Recognition of Brucesealvirus SpoVG by a nanobody

An isoleucine on a helix of the target, the SpoVG protein of Brucesealvirus, lay at the heart of the site, surrounded by aromatic side chains and a threonine from the starting nanobody. All structures and binding outcomes described here were predicted by computation, and none came from an assay.

Target sequence: MNITSVRVGIIPNPKNSIVGMATIEIDKCLVLSSMKIVEGKNGLFVSMPSMKGKDKEGKDGYRDVFYFMDKSKIDKLNEVIIAEYIKKSGESMEPVSDGDIPF

Starting nanobody: EVQLLESGGGEVQPGGSLRLSCAASGFTVSLATMSWYRQAPGKQREWVSTILDEGLILYAESVKGRFTISRDNAKNTLYLQMSSLRAEDTAVYYCAKRRRGKELTSGVSFWYWGQGTLVTVKP

The predicted pose of the binder on its target:
């Protein structure tokens, strides 16, 4: 699995802990969008897109739209996305593109 | 108050080495996400390297294998060891500390910036 493109949008005036958004292309054939870059207590992390529904315990909540089962793949994805976010956040403040904004 | 003081810049021949330092005050370097950026005359500021607060180290592709970011927690200092320097590495280098939590307010940069230190690579 190769990440063949990464795009990050910076949220310039965040109202909550979501500070950016990400879209990646895998193997030039799959686009994963609507990932969020979150300023957590322990630093930046990438959150997968979610939908309303029942959680794993059957309670009302959100379920991930997709997830990676292999930790080495999750770690690599996070690294690439966070690197691009950090790069953009210090080089210039660019507006989030329409395709990167969550619904 | 957060202060960042870069030093260690200067003139060097191609292929040479320099070590940049960033003395920090007002926070603990080992608990912060710290970066180096650079800006050549007439160009946009360019990301160089980051050490995240949990210790993960990231490099721009253009410097990978040539530059090493590190920190000394006892001295509260961030470093950039530069080797195999090229003419295109000529720039003002900036130390940066990422703002966290309550420091993030509307209209402010995500980063605290130092004053910069000039690195010139001359034939």
């Amino acid at each position: 699995m190769n990440i063949t493109s990464v795009r990050v949008g910076i949220i310039p005036n965040p109202k909550n802990s979501i500070v950016g958004m990400a879209t990646i292309e895998i193997d030039k054939c799959l686009v994963l969008s609507s990932m969020k870059i979150v300023e957590g207590k322990n630093g930046l992390f990438v959150s997968m897109p979610s939908m309303k529904g029942k959680d794993k315990e059957g309670k009302d909540g959100y379920r991930d739209v997709f997830y990676f089962m292999d930790k080495s793949k999750i770690d690599k994805l996070n690294e690439v996305i966070i690197a691009e976010y950090i790069k953009k956040s210090g080089e210039s403040m660019e507006p989030v593109s329409d395709g990167d904004i969550p619904f | 108050e957060v202060q960042l003081l870069e030093s260690g810049g200067g003139e060097v021949q191609p292929g040479g080495s320099l070590r940049l330092s960033c003395a920090a005050s007002g926070f603990t370097v080992s608990l912060a996400t710290m970066s180096w950026y650079r800006q050549a005359p007439g160009k946009q500021r360019e990301w160089v390297s980051t050490i995240l607060d949990e210790g993960l180290i990231l490099y721009a592709e253009s410097v990978k294998g040539r530059f090493t970011i590190s920190r000394d927690n006892a001295k509260n200092t961030l470093y950039l060891q530069m080797s195999s320097l090229r003419a295109e590495d000529t720039a003002v280098y900036y130390c940066a500390k990422r703002r966290r939590g309550k420091e993030l307010t509307s209209g402010v940069s995500f980063w605290y910036w130092g004053q910069g230190t000039l690195v010139t690579v001359k034939p």

Residues are numbered sequentially along each chain, without an antibody scheme. The isoleucine was target I86. Binder framework residues Y37, R45, W47 and W113 met the helix between I86 and E91, CDR2 lay along it from E79 to I86, and CDR3 reached from the helix to target strand residues I10, E39 and L44. Each mutant carried one change to the binder and was compared with the reference, the best design up to that point, initially the starting nanobody.

1. The first change was G to D at position 107, in CDR3, where the glycine grazed target N13. The mutant was predicted to keep about the same affinity, and the reference was retained. D107 found no lasting partner. Elsewhere, binder R100 gained a salt bridge to target E39 and a hydrogen bond to the backbone of target G40, without evident benefit.

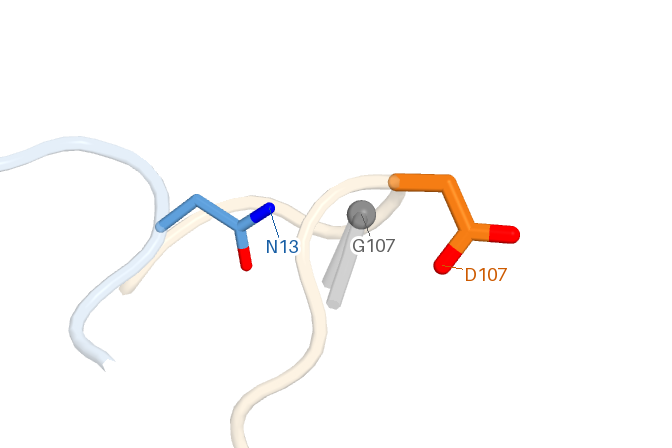
G to D at position 107 near target N13, with the old residue in gray, the new in orange and the target in blue. Only one of the repeated predictions is pictured each time, with dashes for its possible hydrogen bonds; the text counts only contacts that most of the models share.

2. F to K at position 110 replaced a CDR3 ring that rested on target I10 and S89. This mutant was predicted to be a worse binder than the reference. It could not be placed reliably, but a flexible, charged lysine was probably a poor substitute for a flat ring against isoleucine.

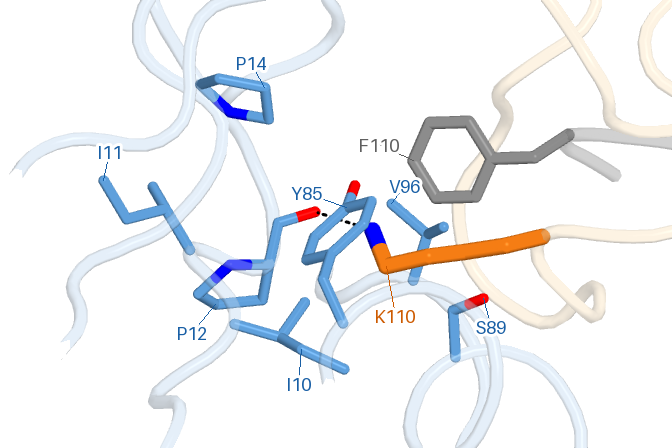
F to K at position 110, with target I10, P12, Y85 and S89.

3. T to L at position 50 enlarged a CDR2 residue lying against target I86. Grafting it onto the reference loosened the predicted grip. No dependable arrangement emerged. Leucine ordinarily suits an isoleucine neighbour, so the likelier difficulty was lack of room.

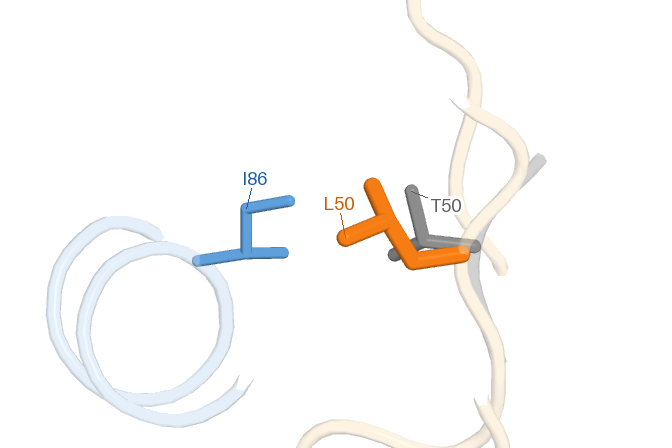
T to L at position 50 beside target I86, with the mutant laid onto the reference pose.

4. L to S at position 52, also in CDR2, altered the side chain that met target I82. With this change, computed binding went down. The mutant's placement was uncertain, though a short, polar serine would presumably have covered less of this hydrophobic surface.

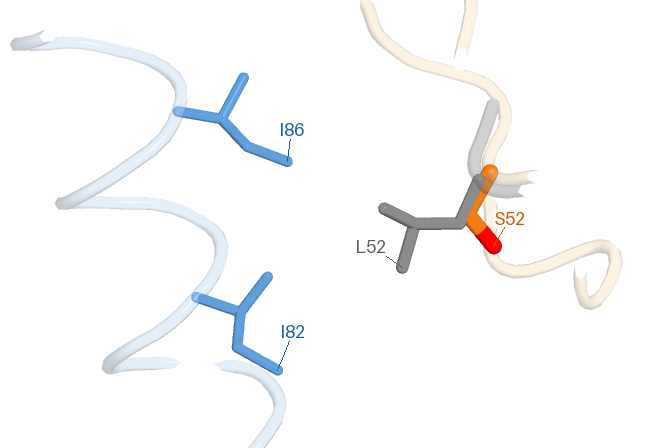
L to S at position 52, with target I82 and I86.

5. L to V at position 58 shortened a CDR2 side chain lying across target E79 and A83. The mutant was expected to associate less readily than the reference. Its contacts were unresolved, but valine, one carbon smaller and branched nearer the backbone, may have fitted the helix less closely.

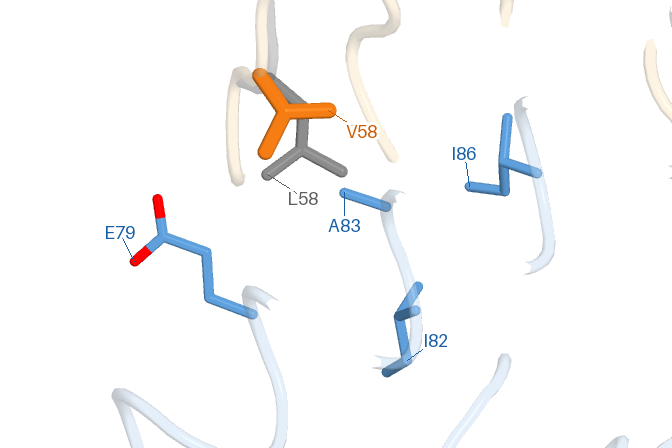
L to V at position 58, with target E79, I82, A83 and I86.

6. F to Y at position 110 added a hydroxyl to the ring touching target I10 and S89. Predicted affinity was neither appreciably gained nor lost, and the change was not kept. Y110 preserved both contacts, touched target I11 and hydrogen-bonded to its backbone, while binder R100 engaged target E39 and G40. Set beside the lysine mutant, this suggested that the ring mattered more than the extra bond.

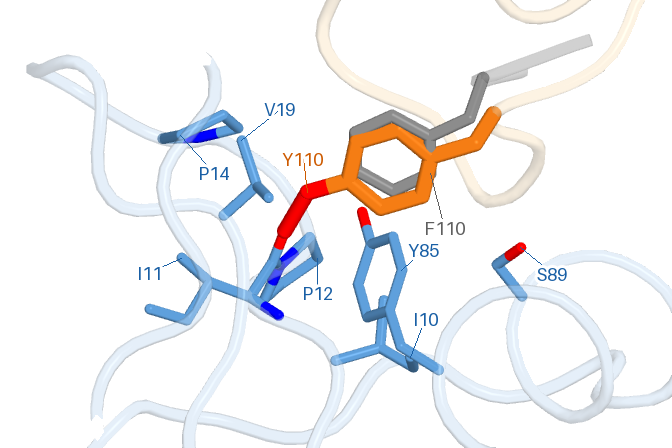
F to Y at position 110, with target I10, I11 and S89.

7. W to F at position 111 replaced a CDR3 indole that covered target I86 and hydrogen-bonded to target S89. The mutant lost predicted affinity and gave no trustworthy structure. Phenylalanine offers less surface and lacks the indole NH, and either deficit could have been responsible.

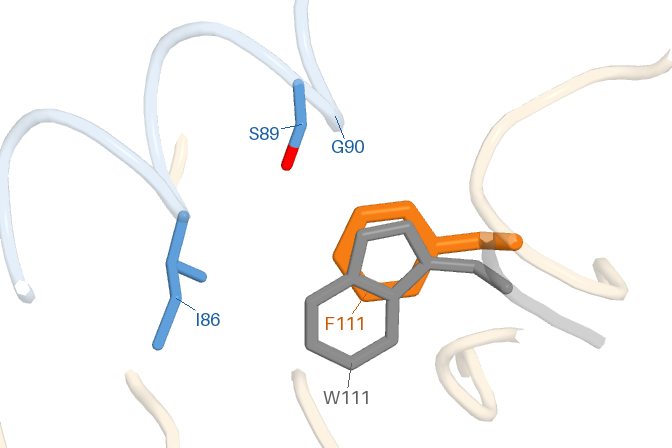
W to F at position 111, with target I86, S89 and G90.

8. T to Y at position 50 put an aromatic ring where threonine touched target I86. The mutant was modelled as a far worse binder than the reference. Its binding geometry remained unsettled, but a penalty that grew from leucine to tyrosine pointed to a confined space.

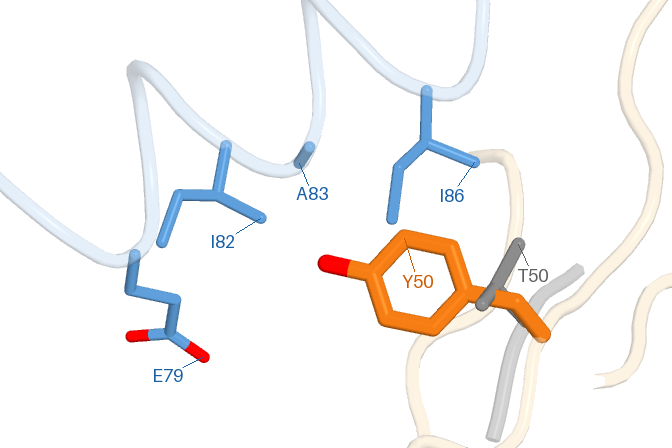
T to Y at position 50, with target E79, I82, A83 and I86.

9. R to L at position 100 removed a CDR3 charge that only brushed target E39 and K41. Introducing it greatly loosened the predicted grip, and no reliable complex was obtained. The arginine's faint contacts did not explain so large a loss. Its salt bridge to target E39 in mutants 1 and 6 hinted at an electrostatic role.

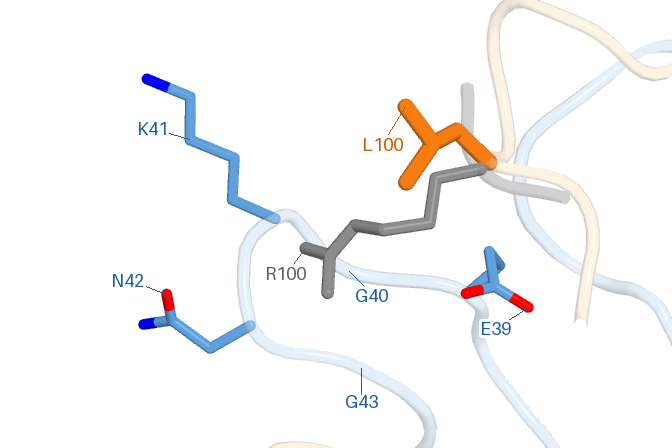
R to L at position 100, with target E39 through G43.

10. G to L at position 107 placed a hydrophobic side chain where glycine skimmed target N13. Computed binding stayed roughly flat, and the reference stood. L107 made no persistent contact, suggesting that it faced mostly solvent. Binder R45 gained a hydrogen bond to the backbone of target M93, to no clear advantage.

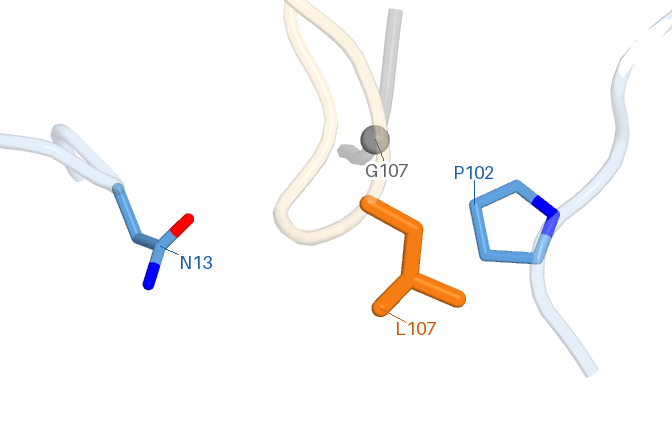
G to L at position 107, with target N13 and P102.

11. G to P at position 107 exchanged that flexible residue near target N13 for a rigid one. The mutant was predicted to associate about as readily as the reference and was set aside. P107 touched target P12 and N13 only lightly. A peripheral location probably explained why charge, bulk and rigidity were all tolerated here.

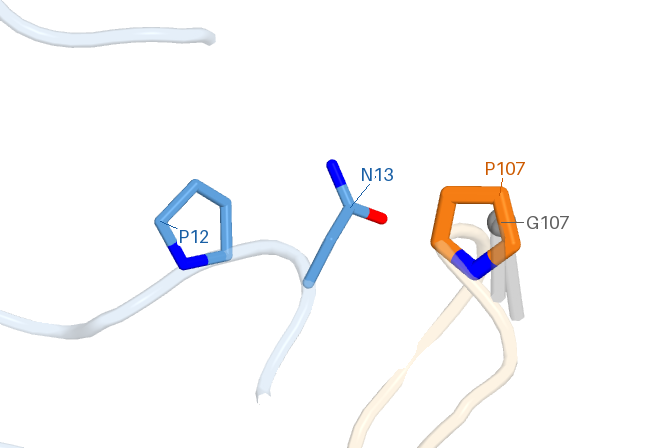
G to P at position 107, with target P12 and N13.

12. W to R at position 111 put a cation in place of the indole contacting target I86 and S89. As a result, much predicted affinity was lost, and the binder could not be positioned with confidence. Arginine can donate hydrogen bonds yet fared worse than phenylalanine, which implied that nonpolar cover for I86 was the greater need.

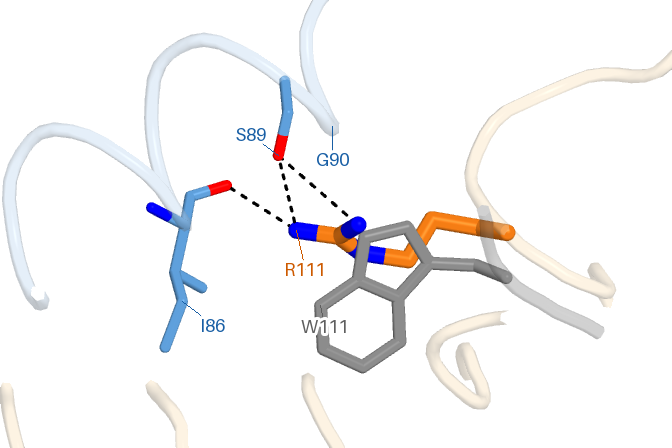
W to R at position 111, with target I86, S89 and G90.

13. G to V at position 101 added a side chain at a CDR3 position with no stable target contact. The mutant gained greatly in predicted affinity and became the reference. V101 packed against target P14 and E39, and its backbone hydrogen-bonded to E39. Binder W47, L58 and L104 also gained contacts with target A83, I82 and P14, respectively. Valine probably both filled vacant space and restrained the loop, helping the wider interface to settle.

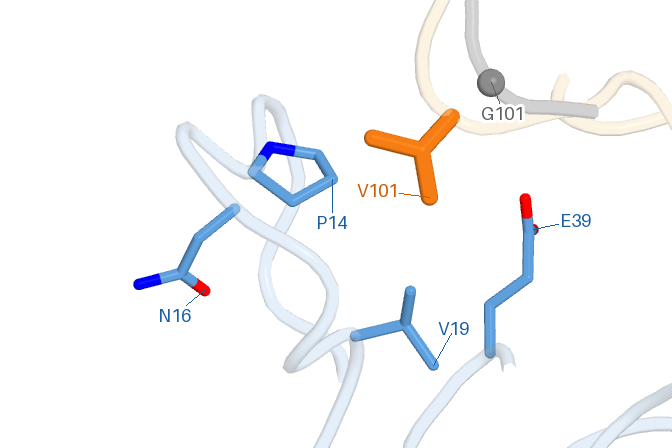
G to V at position 101, with target P14, N16, V19 and E39 and the old binder laid onto the new pose.

14. F to Y at position 110 was repeated with V101 present, where the phenylalanine contacted target I10, P12 and S89. The mutant was computed to be about as good a binder as the reference, and F110 was retained. Y110 lay against target I10, P14 and V19 and again bonded to the I11 backbone. Binder L52 moved from target I82 to L44, which binder R98 released. The contacts seemed to have been traded without net profit.

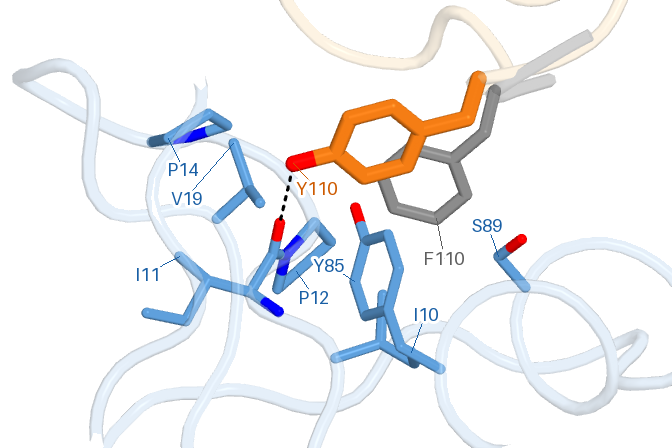
F to Y at position 110, with target I10, I11, P14 and V19.

15. L to V at position 58 was also repeated, with the leucine now spanning target E79, I82 and A83. Grafting it onto the reference sharply weakened the modelled grip. V58 kept E79 and A83 but missed I82. Binder L52 shifted from target I82 to I86, while binder W47 and V101 lost target A83 and P14, respectively. Leucine's reach apparently helped to seat residues well beyond its own neighbours.

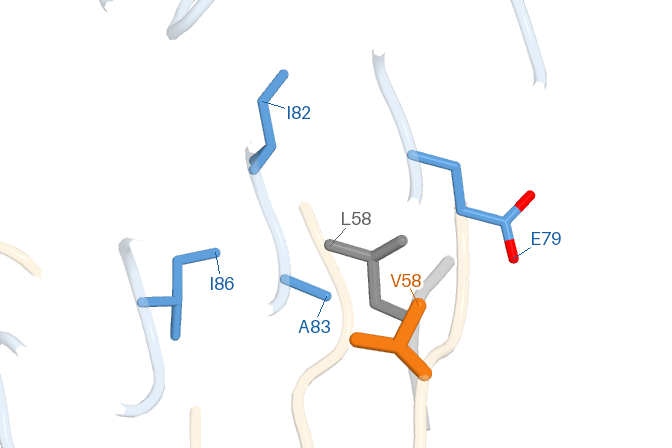
L to V at position 58, beside target E79, I82 and A83.

16. D to P at position 53 replaced a CDR2 residue that hydrogen-bonded to the backbone of target G43. Predicted binding went up, and this mutant, still carrying V101, became the reference. P53 nestled against target N42 and G43. Binder R98 gained packing with target Y85 but lost its E39 salt bridge and L44 contact, and binder L52 left target I82. Proline may have stiffened CDR2 while avoiding the cost of stripping water from a carboxylate.

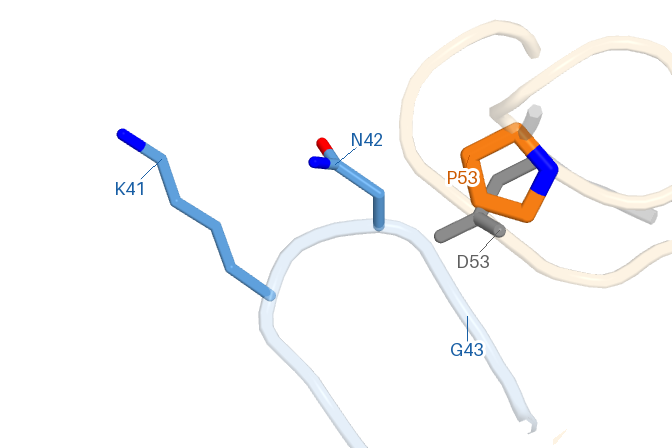
D to P at position 53, with target K41, N42 and G43.

17. T to S at position 50 removed a methyl group beside target I86. The mutant was expected to associate about as readily as the reference, which was kept. S50 still touched I86, although binder L56 lost contact with target E79. Together with the leucine and tyrosine mutants, this suggested that small size counted for more than the methyl group.

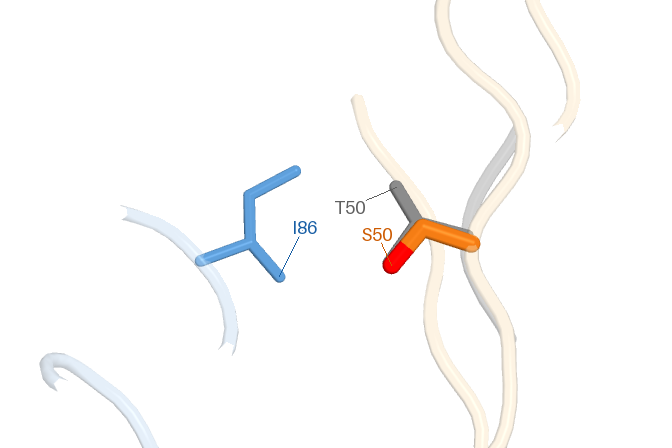
T to S at position 50, beside target I86.

18. R to H at position 98 altered a CDR3 residue that leaned on target Y85 and hydrogen-bonded to it. Little predicted affinity was gained or lost, and R98 stayed. H98 packed and hydrogen-bonded with both target E39 and Y85. Binder V101 gave up target P14 and its backbone bond to E39 but met S17. Binder Q44 bonded to the backbone of target E91, binder W111 added packing with target S89, and binder L58 lost target I82. These shifts plausibly cancelled.

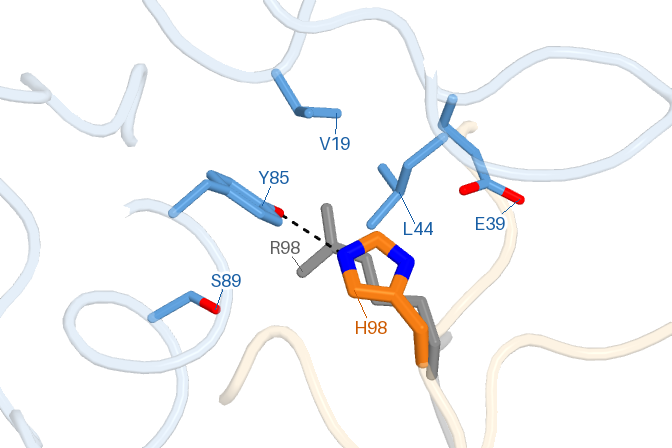
R to H at position 98, with target E39, L44 and Y85.

19. T to Q at position 33 lengthened a CDR1 residue in marginal contact with target G43 and I86. The mutant lost predicted affinity and was not carried forward. Q33 packed against target G43 and L44, so the contacts alone did not account for the loss. Confining a polar amide without a hydrogen-bond partner was one possible cost.

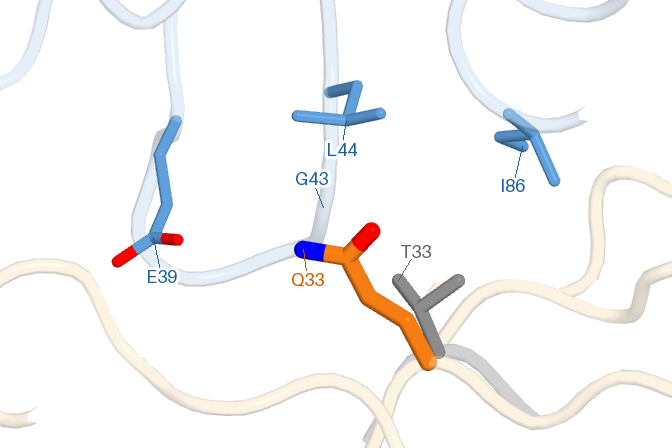
T to Q at position 33, with target E39, G43, L44 and I86.

The best design overall combined G to V at position 101 with D to P at position 53. It was predicted to bind far better than the starting nanobody, with moderate confidence in the modelled interface.

Final nanobody: EVQLLESGGGEVQPGGSLRLSCAASGFTVSLATMSWYRQAPGKQREWVSTILPEGLILYAESVKGRFTISRDNAKNTLYLQMSSLRAEDTAVYYCAKRRRVKELTSGVSFWYWGQGTLVTVKP

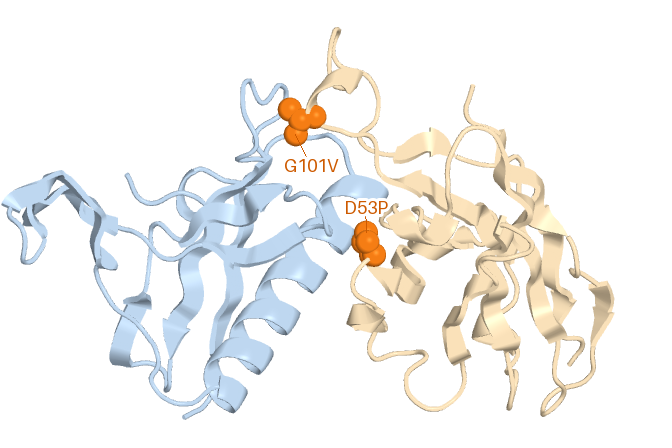
The whole final complex, with the target in pale blue, the binder in pale orange and the side chains of binder P53 and V101 as orange spheres.

The predictions favored a binder that covered the target helix with closely fitted, largely nonpolar side chains. Around target I86, this meant tryptophan at binder position 111 and a small threonine or serine at 50, alongside framework Y37 and W47, which were never varied. Leucine was preferred at 58, across target E79, I82 and A83, and at 52, which ended against target L44. Beside the helix, the favored residues were an aromatic ring at 110 over target I10, valine at 101 against target P14 and E39, and proline at 53 against target N42 and G43. Either arginine or histidine at 98 served as a partner for target Y85.

The predictions argued against bulk at binder position 50, the shorter side chains tried at 52, 58 and 111, positive charge at 110 or 111, glutamine at 33, and leucine in place of R100. Position 107 was indifferent to every change tried. Extra hydrogen bonds did not by themselves improve predicted binding, whereas both retained changes set a compact, conformationally restricted, nonpolar residue against a target loop.